# Side-chain changes in a nanobody against a methylated-DNA methyltransferase domain protein

The target was a bacterial protein containing a methylated-DNA-[protein]-cysteine S-methyltransferase DNA-binding domain, and the sequence used may represent only one domain.

Target sequence: MNARPGGGAQPHDRPNQETDVAPARSPRPAARSPRSFGSRVYGLVRRIPRGRVVSYGGVAAMLGSPRAARGVGYALSALGPETNVPWWRVVNRNGEISIKGDPALAALQRSLLKKEGVSFSRAGRIDWTRFGWRGPRGGASA

Starting nanobody (VHH) sequence: EVQLVESGGGVVQPGGSLRLSCVASRIIVRLSVMAWYRQTPGNQRDWLATIVDEDDTEYADSVKGRFTVSRDNAKNTVYLQMNSLRPEDTALYYCRDVLNNYWGQGTLVTVSS

The site centred on the target helix running from Pro103 to Lys115, with Asp102 in the preceding loop. In the starting model, binder Val33, Trp47, Thr50, Val52 and Val98 covered its largely nonpolar face. Binder Arg96, Glu58 and Asp53 formed salt bridges with target Asp102, Arg110 and Lys115, respectively.

All structures and binding outcomes were computed from models, and none was measured. Residues are numbered sequentially along each chain, not by an antibody scheme. Each trial changed the baseline, meaning the best design up to that point, and was compared with it.

## Trial 1: L31Y/D56P

L31Y/D56P produced a far better predicted binder than the starting design. In CDR1, Leu31 had made no persistent contact, whereas Tyr31 formed a backbone hydrogen bond with target Lys115. In CDR2, Pro56 gave up the hydrogen bond and packing of Asp56 against target Ser111.

The pose shifted. Binder Tyr37 gained a hydrogen bond to target Asp102, Asp55 a salt bridge to Lys114, and Val98 packing on Leu108. Binder Asp53 lost its salt bridge to Lys115, and Glu58 its packing on Ala107 and Arg110. Proline restricts the backbone and may have helped reposition CDR2, but neither change was tested alone. Both entered the baseline.

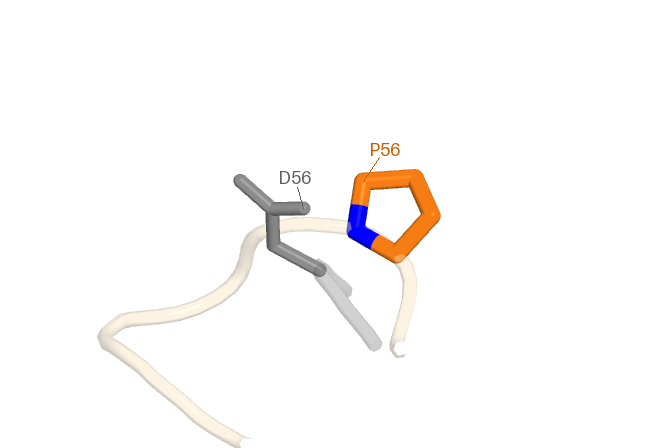
D56P, with no target residue near enough to draw; close-ups show the old side chain in gray, the new one in orange and target residues in blue. Only one of the repeated predictions is pictured each time, with dashes for its possible hydrogen bonds; some don't hold up in repeat predictions, and the text doesn't count them.

## Trial 2: Y31N/D53N

With Y31N/D53N, the nanobody was a far poorer predicted binder. Asn31 lost the backbone hydrogen bond to target Lys115. Asp53 had only grazed Ser111, and Asn53 grazed both Ser111 and Lys115. Binder Glu58 gained a salt bridge to Arg110. Removing an acid near the target's lysines may have contributed to the decline, although the two changes could not be separated.

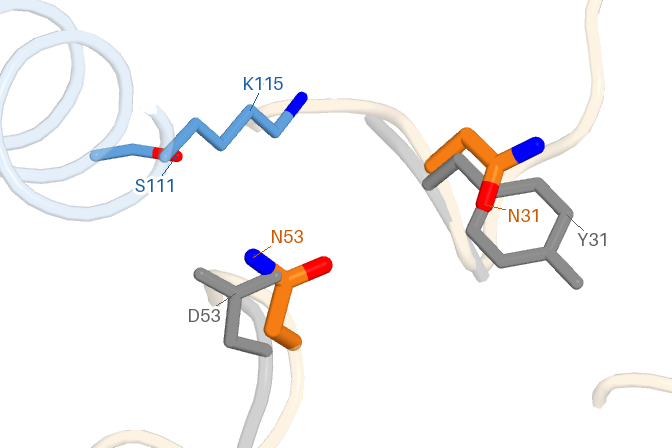
D53N and Y31N with target Ser111 and Lys115, the old binder overlaid on the new pose.

## Trial 3: Y31D/R96K

The Y31D/R96K variant was about as good a predicted binder as the baseline, which was retained. Asp31 kept the backbone hydrogen bond to target Lys115, so that bond did not require tyrosine. In CDR3, the salt bridge from Arg96 to target Asp102 dwindled to a marginal contact with Lys96. The pose shifted, and binder Glu54 gained a hydrogen bond to Ser111 and packing on Lys114 and Lys115, possibly offsetting the loss.

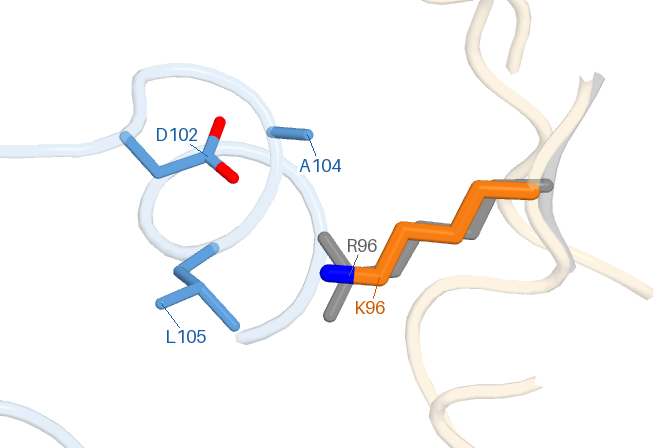
R96K beside target Asp102, Ala104 and Leu105.

## Trial 4: T50W

T50W made the design a much poorer predicted binder. Thr50 in CDR2 had lightly touched target Pro103, Ala104 and Ala107, while Trp50 packed on Leu108 in a different pose. The indole ring was probably too large to fit against this part of the helix in the original arrangement.

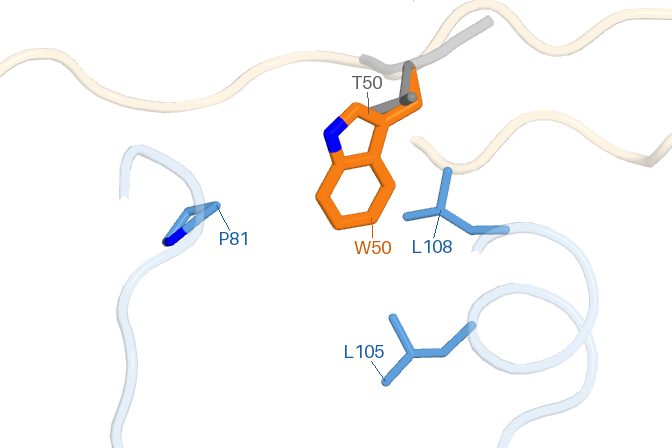
T50W with target Pro81, Leu105 and Leu108, the old binder overlaid on the new pose.

## Trial 5: A35G/R96K

Combining A35G with R96K gave a far poorer predicted binder. In the baseline, Ala35 in CDR1 brushed target Ala104 and Arg96 paired with Asp102; the variant could not be docked reliably. Because R96K had been tolerated alongside Y31D, the flexible glycine may have been harmful, or Lys96 may have needed compensation that was absent here.

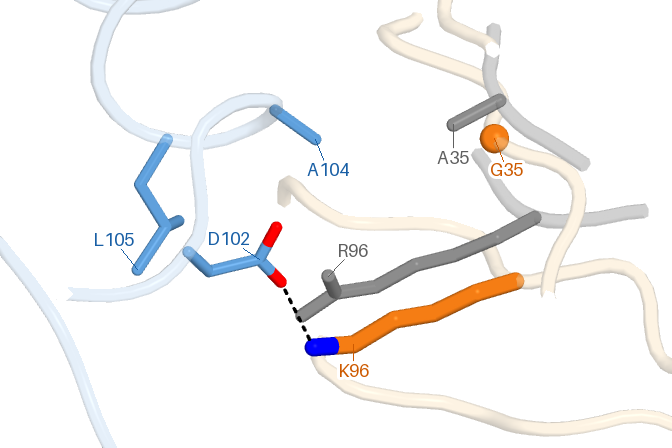
R96K and A35G near target Asp102, Ala104 and Leu105.

## Trial 6: D55F/L99V

D55F/L99V also yielded a much poorer predicted binder. Phenylalanine removed the carboxylate with which Asp55 had bridged to target Lys114, and valine shortened the CDR3 side chain that had packed on Leu108. The complex was too uncertain to assign new contacts, and either loss could have mattered.

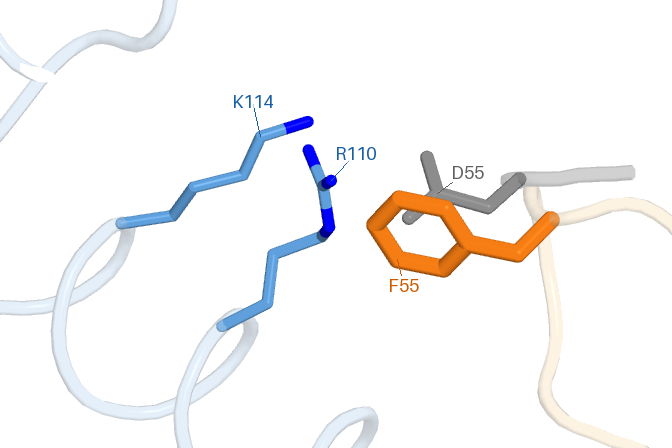
D55F near target Arg110 and Lys114.

## Trial 7: R96G

On its own, R96G left the nanobody a far poorer predicted binder. Glycine eliminated the side chain that formed the salt bridge with target Asp102, and no dependable binding mode emerged. The result suggested that this charge pair helped anchor the binder, although added flexibility in CDR3 may also have played a part.

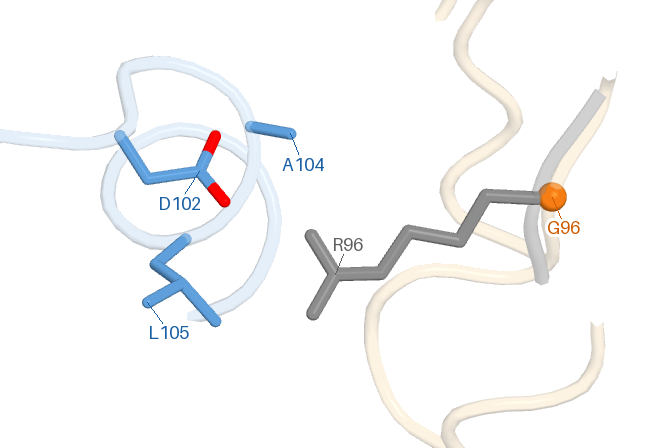
R96G with target Asp102, Ala104 and Leu105, the variant overlaid on the earlier pose.

## Trial 8: T50I

The T50I variant was a far poorer predicted binder. Threonine's light contacts with target Pro103, Ala104 and Ala107 gave way to an unresolved pose. Isoleucine is only modestly larger, but it lacks the hydroxyl group. Together with T50W, this suggested that position 50 needed a small or polar side chain despite its nonpolar neighbours on the target.

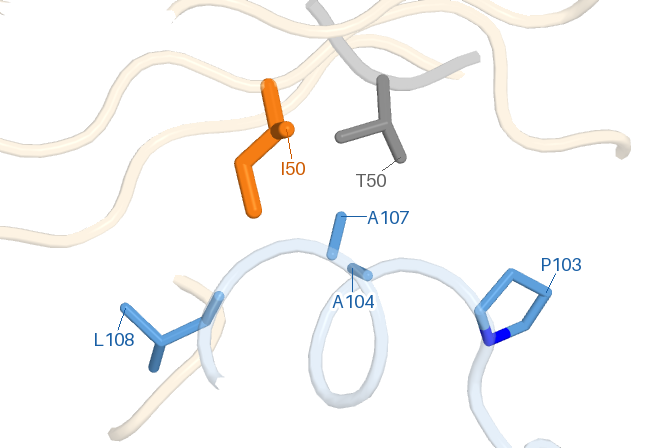
T50I facing target Pro103, Ala104, Ala107 and Leu108.

## Trial 9: V98I

V98I resulted in a poorer predicted binder. Like valine, Ile98 in CDR3 packed on target Ala104, Leu105 and Leu108, and binder Glu58 gained a salt bridge to Arg110. These contacts did not explain the decline. One possibility was that extra bulk on a stiff, β-branched side chain fitted the patch less well.

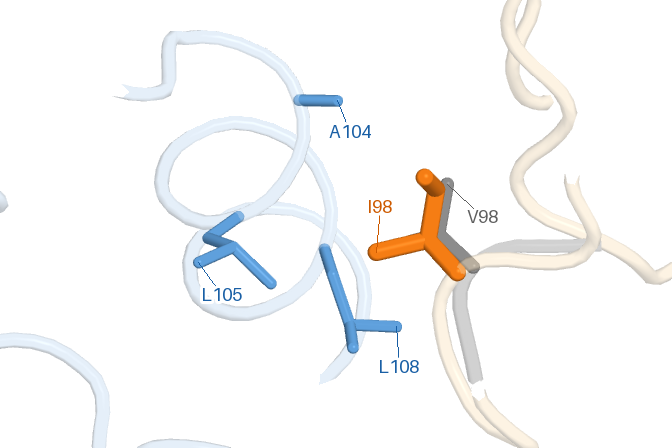
V98I against target Ala104, Leu105 and Leu108.

## Trial 10: Y31K/L99F

Y31K/L99F was neither a better nor a poorer predicted binder to any clear degree, and was not kept. Lys31 lost the backbone hydrogen bond and only skimmed target Lys115. In a shifted pose, Phe99 preserved leucine's packing on Leu108 and also reached Leu112. The wider hydrophobic contact may have balanced a loss at position 31, or both effects may have been small.

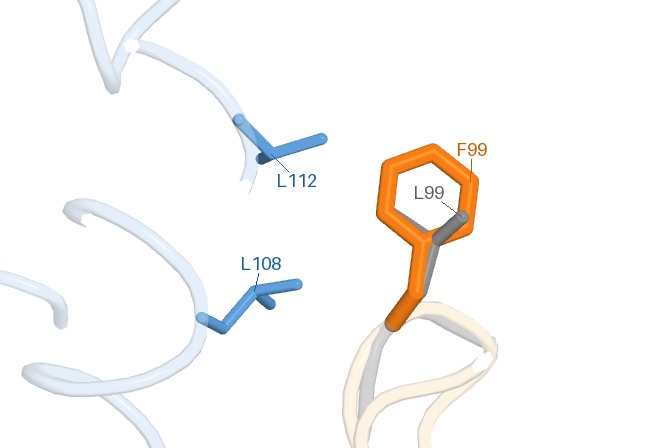
L99F with target Leu108 and Leu112, the old binder overlaid on the new pose.

## Trial 11: N101I

Introducing N101I gave a poorer predicted binder. Asn101 in CDR3 had packed on Pro81 in a target loop, whereas Ile101 found no lasting partner. The branched, nonpolar side chain may have suited this edge of the interface less well than the amide.

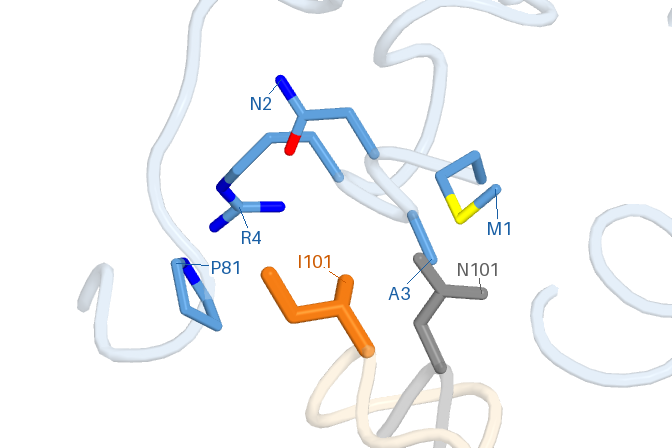
N101I with target Pro81 and the N-terminal residues Met1 to Arg4.

## Trial 12: V98L/L99I

V98L/L99I gave a predicted binder comparable to the baseline and was not adopted. Leu98 still packed on target Ala104, Leu105 and Leu108, and Ile99 still packed on Leu108. The hydrophobic patch appeared to accept this pair of aliphatic replacements without offering them new partners.

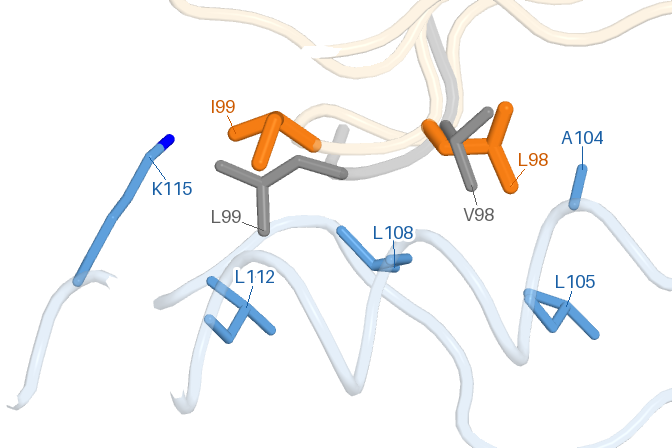
V98L and L99I with target Ala104, Leu105, Leu108, Leu112 and Lys115.

## Trial 13: V33M/D55N

The V33M/D55N design was a much poorer predicted binder. Val33 in CDR1 had packed on target Leu108, and Asp55 had paired with Lys114; the variant had no reliable placement. Methionine may have crowded the helix, while asparagine kept aspartate's approximate shape but removed its charge. The trial did not distinguish these explanations.

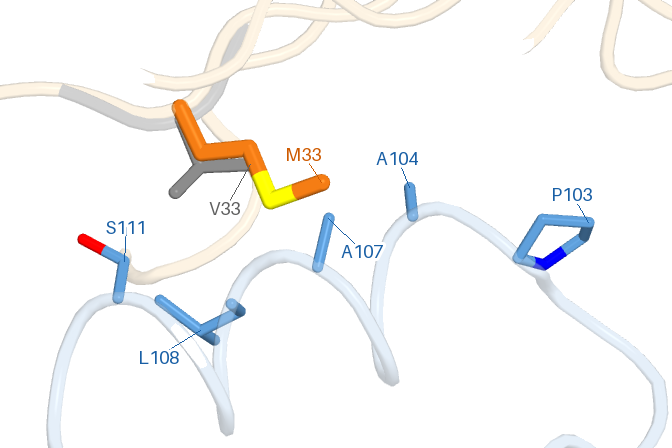
V33M with target Pro103, Ala104, Ala107, Leu108 and Ser111, the variant overlaid on the earlier pose.

## Trial 14: D55W

D55W alone was enough to make a far poorer predicted binder. A bulky, neutral ring replaced the salt-bridge partner of target Lys114, and the pose became uncertain. In line with the Phe55 and Asn55 variants, this suggested that an acid suited this basic part of the helix, although size could also have contributed here.

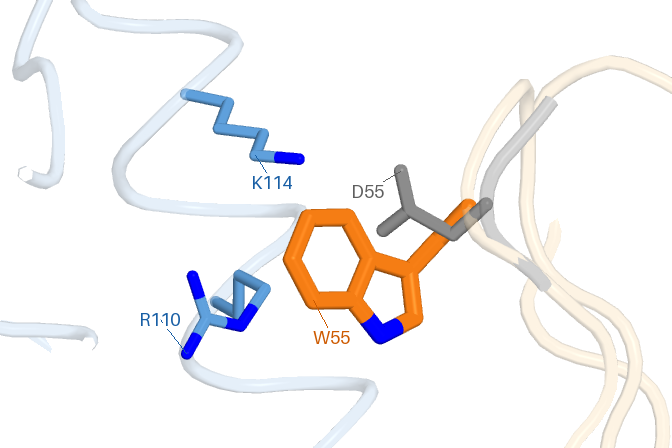
D55W with target Arg110 and Lys114, the variant overlaid on the earlier pose.

## Trial 15: V52R/V98L

Pairing V52R with V98L produced a far poorer predicted binder. Val52 in CDR2 had lain lightly against target Ala107 and Ser111, and Val98 against the hydrophobic patch; the variant's contacts could not be established. Since Leu98 had been tolerated with Ile99, arginine was the likelier cause, bringing bulk and positive charge toward an already basic stretch of helix.

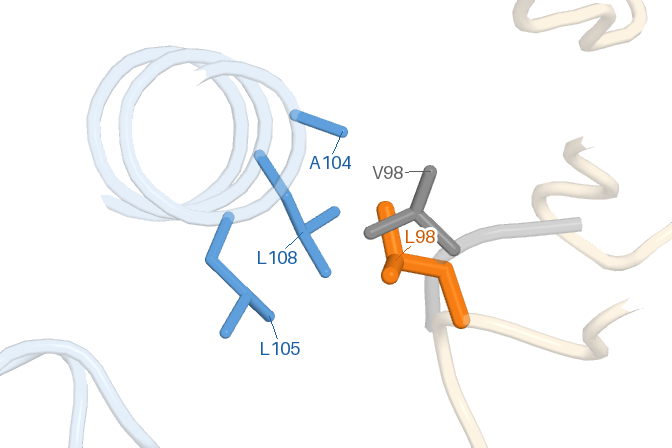
V98L next to target Ala104, Leu105 and Leu108.

## Trial 16: P56L/V98L

With P56L/V98L, the design was a much poorer predicted binder. Pro56 had made no regular target contact, while Val98 had packed on Ala104, Leu105 and Leu108. The variant did not settle into a credible pose. Given the earlier tolerance of Leu98, the result hinted that proline acted indirectly by shaping CDR2, though P56L was not tested alone.

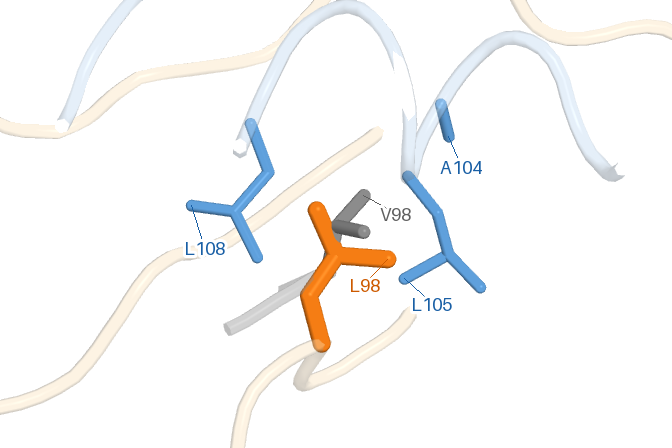
V98L alongside target Ala104, Leu105 and Leu108.

## Trial 17: V98M

V98M made the nanobody a better predicted binder and was carried into the baseline. Met98 packed on the same target residues as valine: Ala104, Leu105 and Leu108. Across the interface, binder Glu54 gained a hydrogen bond to Ser111, along with packing and a backbone hydrogen bond to Lys114. The flexible, unbranched methionine may have conformed to the patch better than valine, isoleucine or leucine, letting CDR2 settle against the helix.

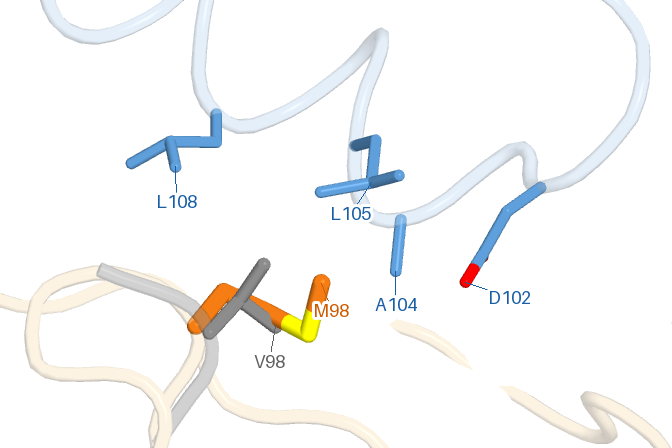
V98M with target Asp102, Ala104, Leu105 and Leu108.

## Trial 18: D55G/R96K

D55G/R96K was a poorer predicted binder than the Met98 baseline. There, Asp55 packed on target Arg110 and formed salt bridges with Arg110 and Lys114, while Arg96 paired with Asp102. Neither Gly55 nor Lys96 maintained a contact. The pose shifted, and binder Glu54 lost its hydrogen bonds to Ser111 and Lys114 and its packing on Lys114. Weakening the charge pairs at both ends of the site probably accounted for the decline.

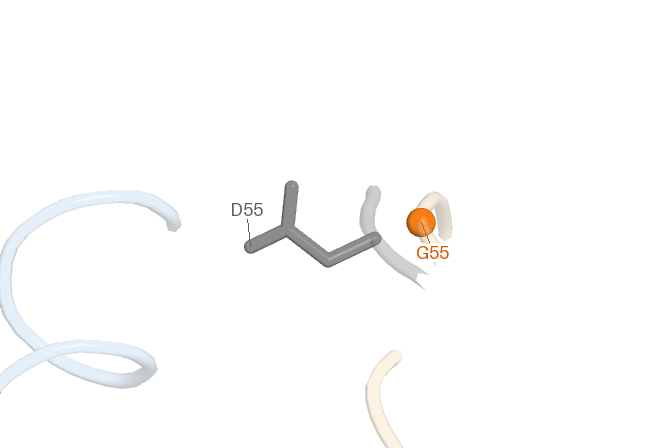
D55G, with the old binder overlaid on the new pose and no target residue near enough to draw.

## Best design: L31Y/D56P/V98M

The best design overall carried L31Y/D56P/V98M. It was a far better predicted binder than the starting nanobody, and its interface was modelled with confidence.

Final sequence: EVQLVESGGGVVQPGGSLRLSCVASRIIVRYSVMAWYRQTPGNQRDWLATIVDEDPTEYADSVKGRFTVSRDNAKNTVYLQMNSLRPEDTALYYCRDMLNNYWGQGTLVTVSS

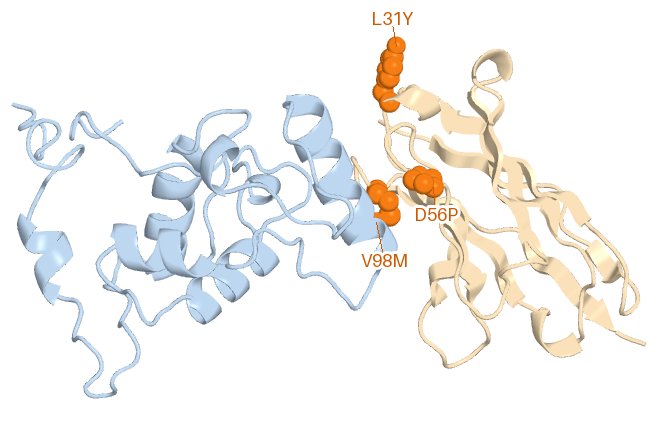
The whole final complex, with the target in pale blue, the binder in pale orange and side chains that differ from the start as orange spheres.

## What the predictions favored at this site

The predictions favored a hydrophobic centre flanked by complementary charges. Binder Met98 covered target Ala104, Leu105 and Leu108, supported by Val33 on Ala107 and Leu108, Leu99 on Leu108, and framework Trp47 on Pro103. Flexible methionine was preferred at position 98, while position 99 accepted isoleucine or phenylalanine in combination with other changes.

At one end, target Asp102 was best served by binder Arg96, with a hydrogen bond from framework Tyr37. Toward the other, acidic CDR2 residues suited the basic helix: Asp55 paired with Arg110 and Lys114, Glu58 paired with Arg110, and Glu54 hydrogen-bonded to Ser111 and lay against the lysines. Binder Tyr31 made a backbone hydrogen bond with Lys115, although aspartate and lysine were each tolerated there in paired changes. The models also supported keeping Asn101 and, less directly, Pro56.

The predictions disfavored larger hydrophobic residues at binder position 50, loss of the acid at 55, removal of the side chain at 96, and isoleucine at 98 or 101. Arginine at 52 and lysine at 96 also appeared risky, though both were tested only alongside other changes.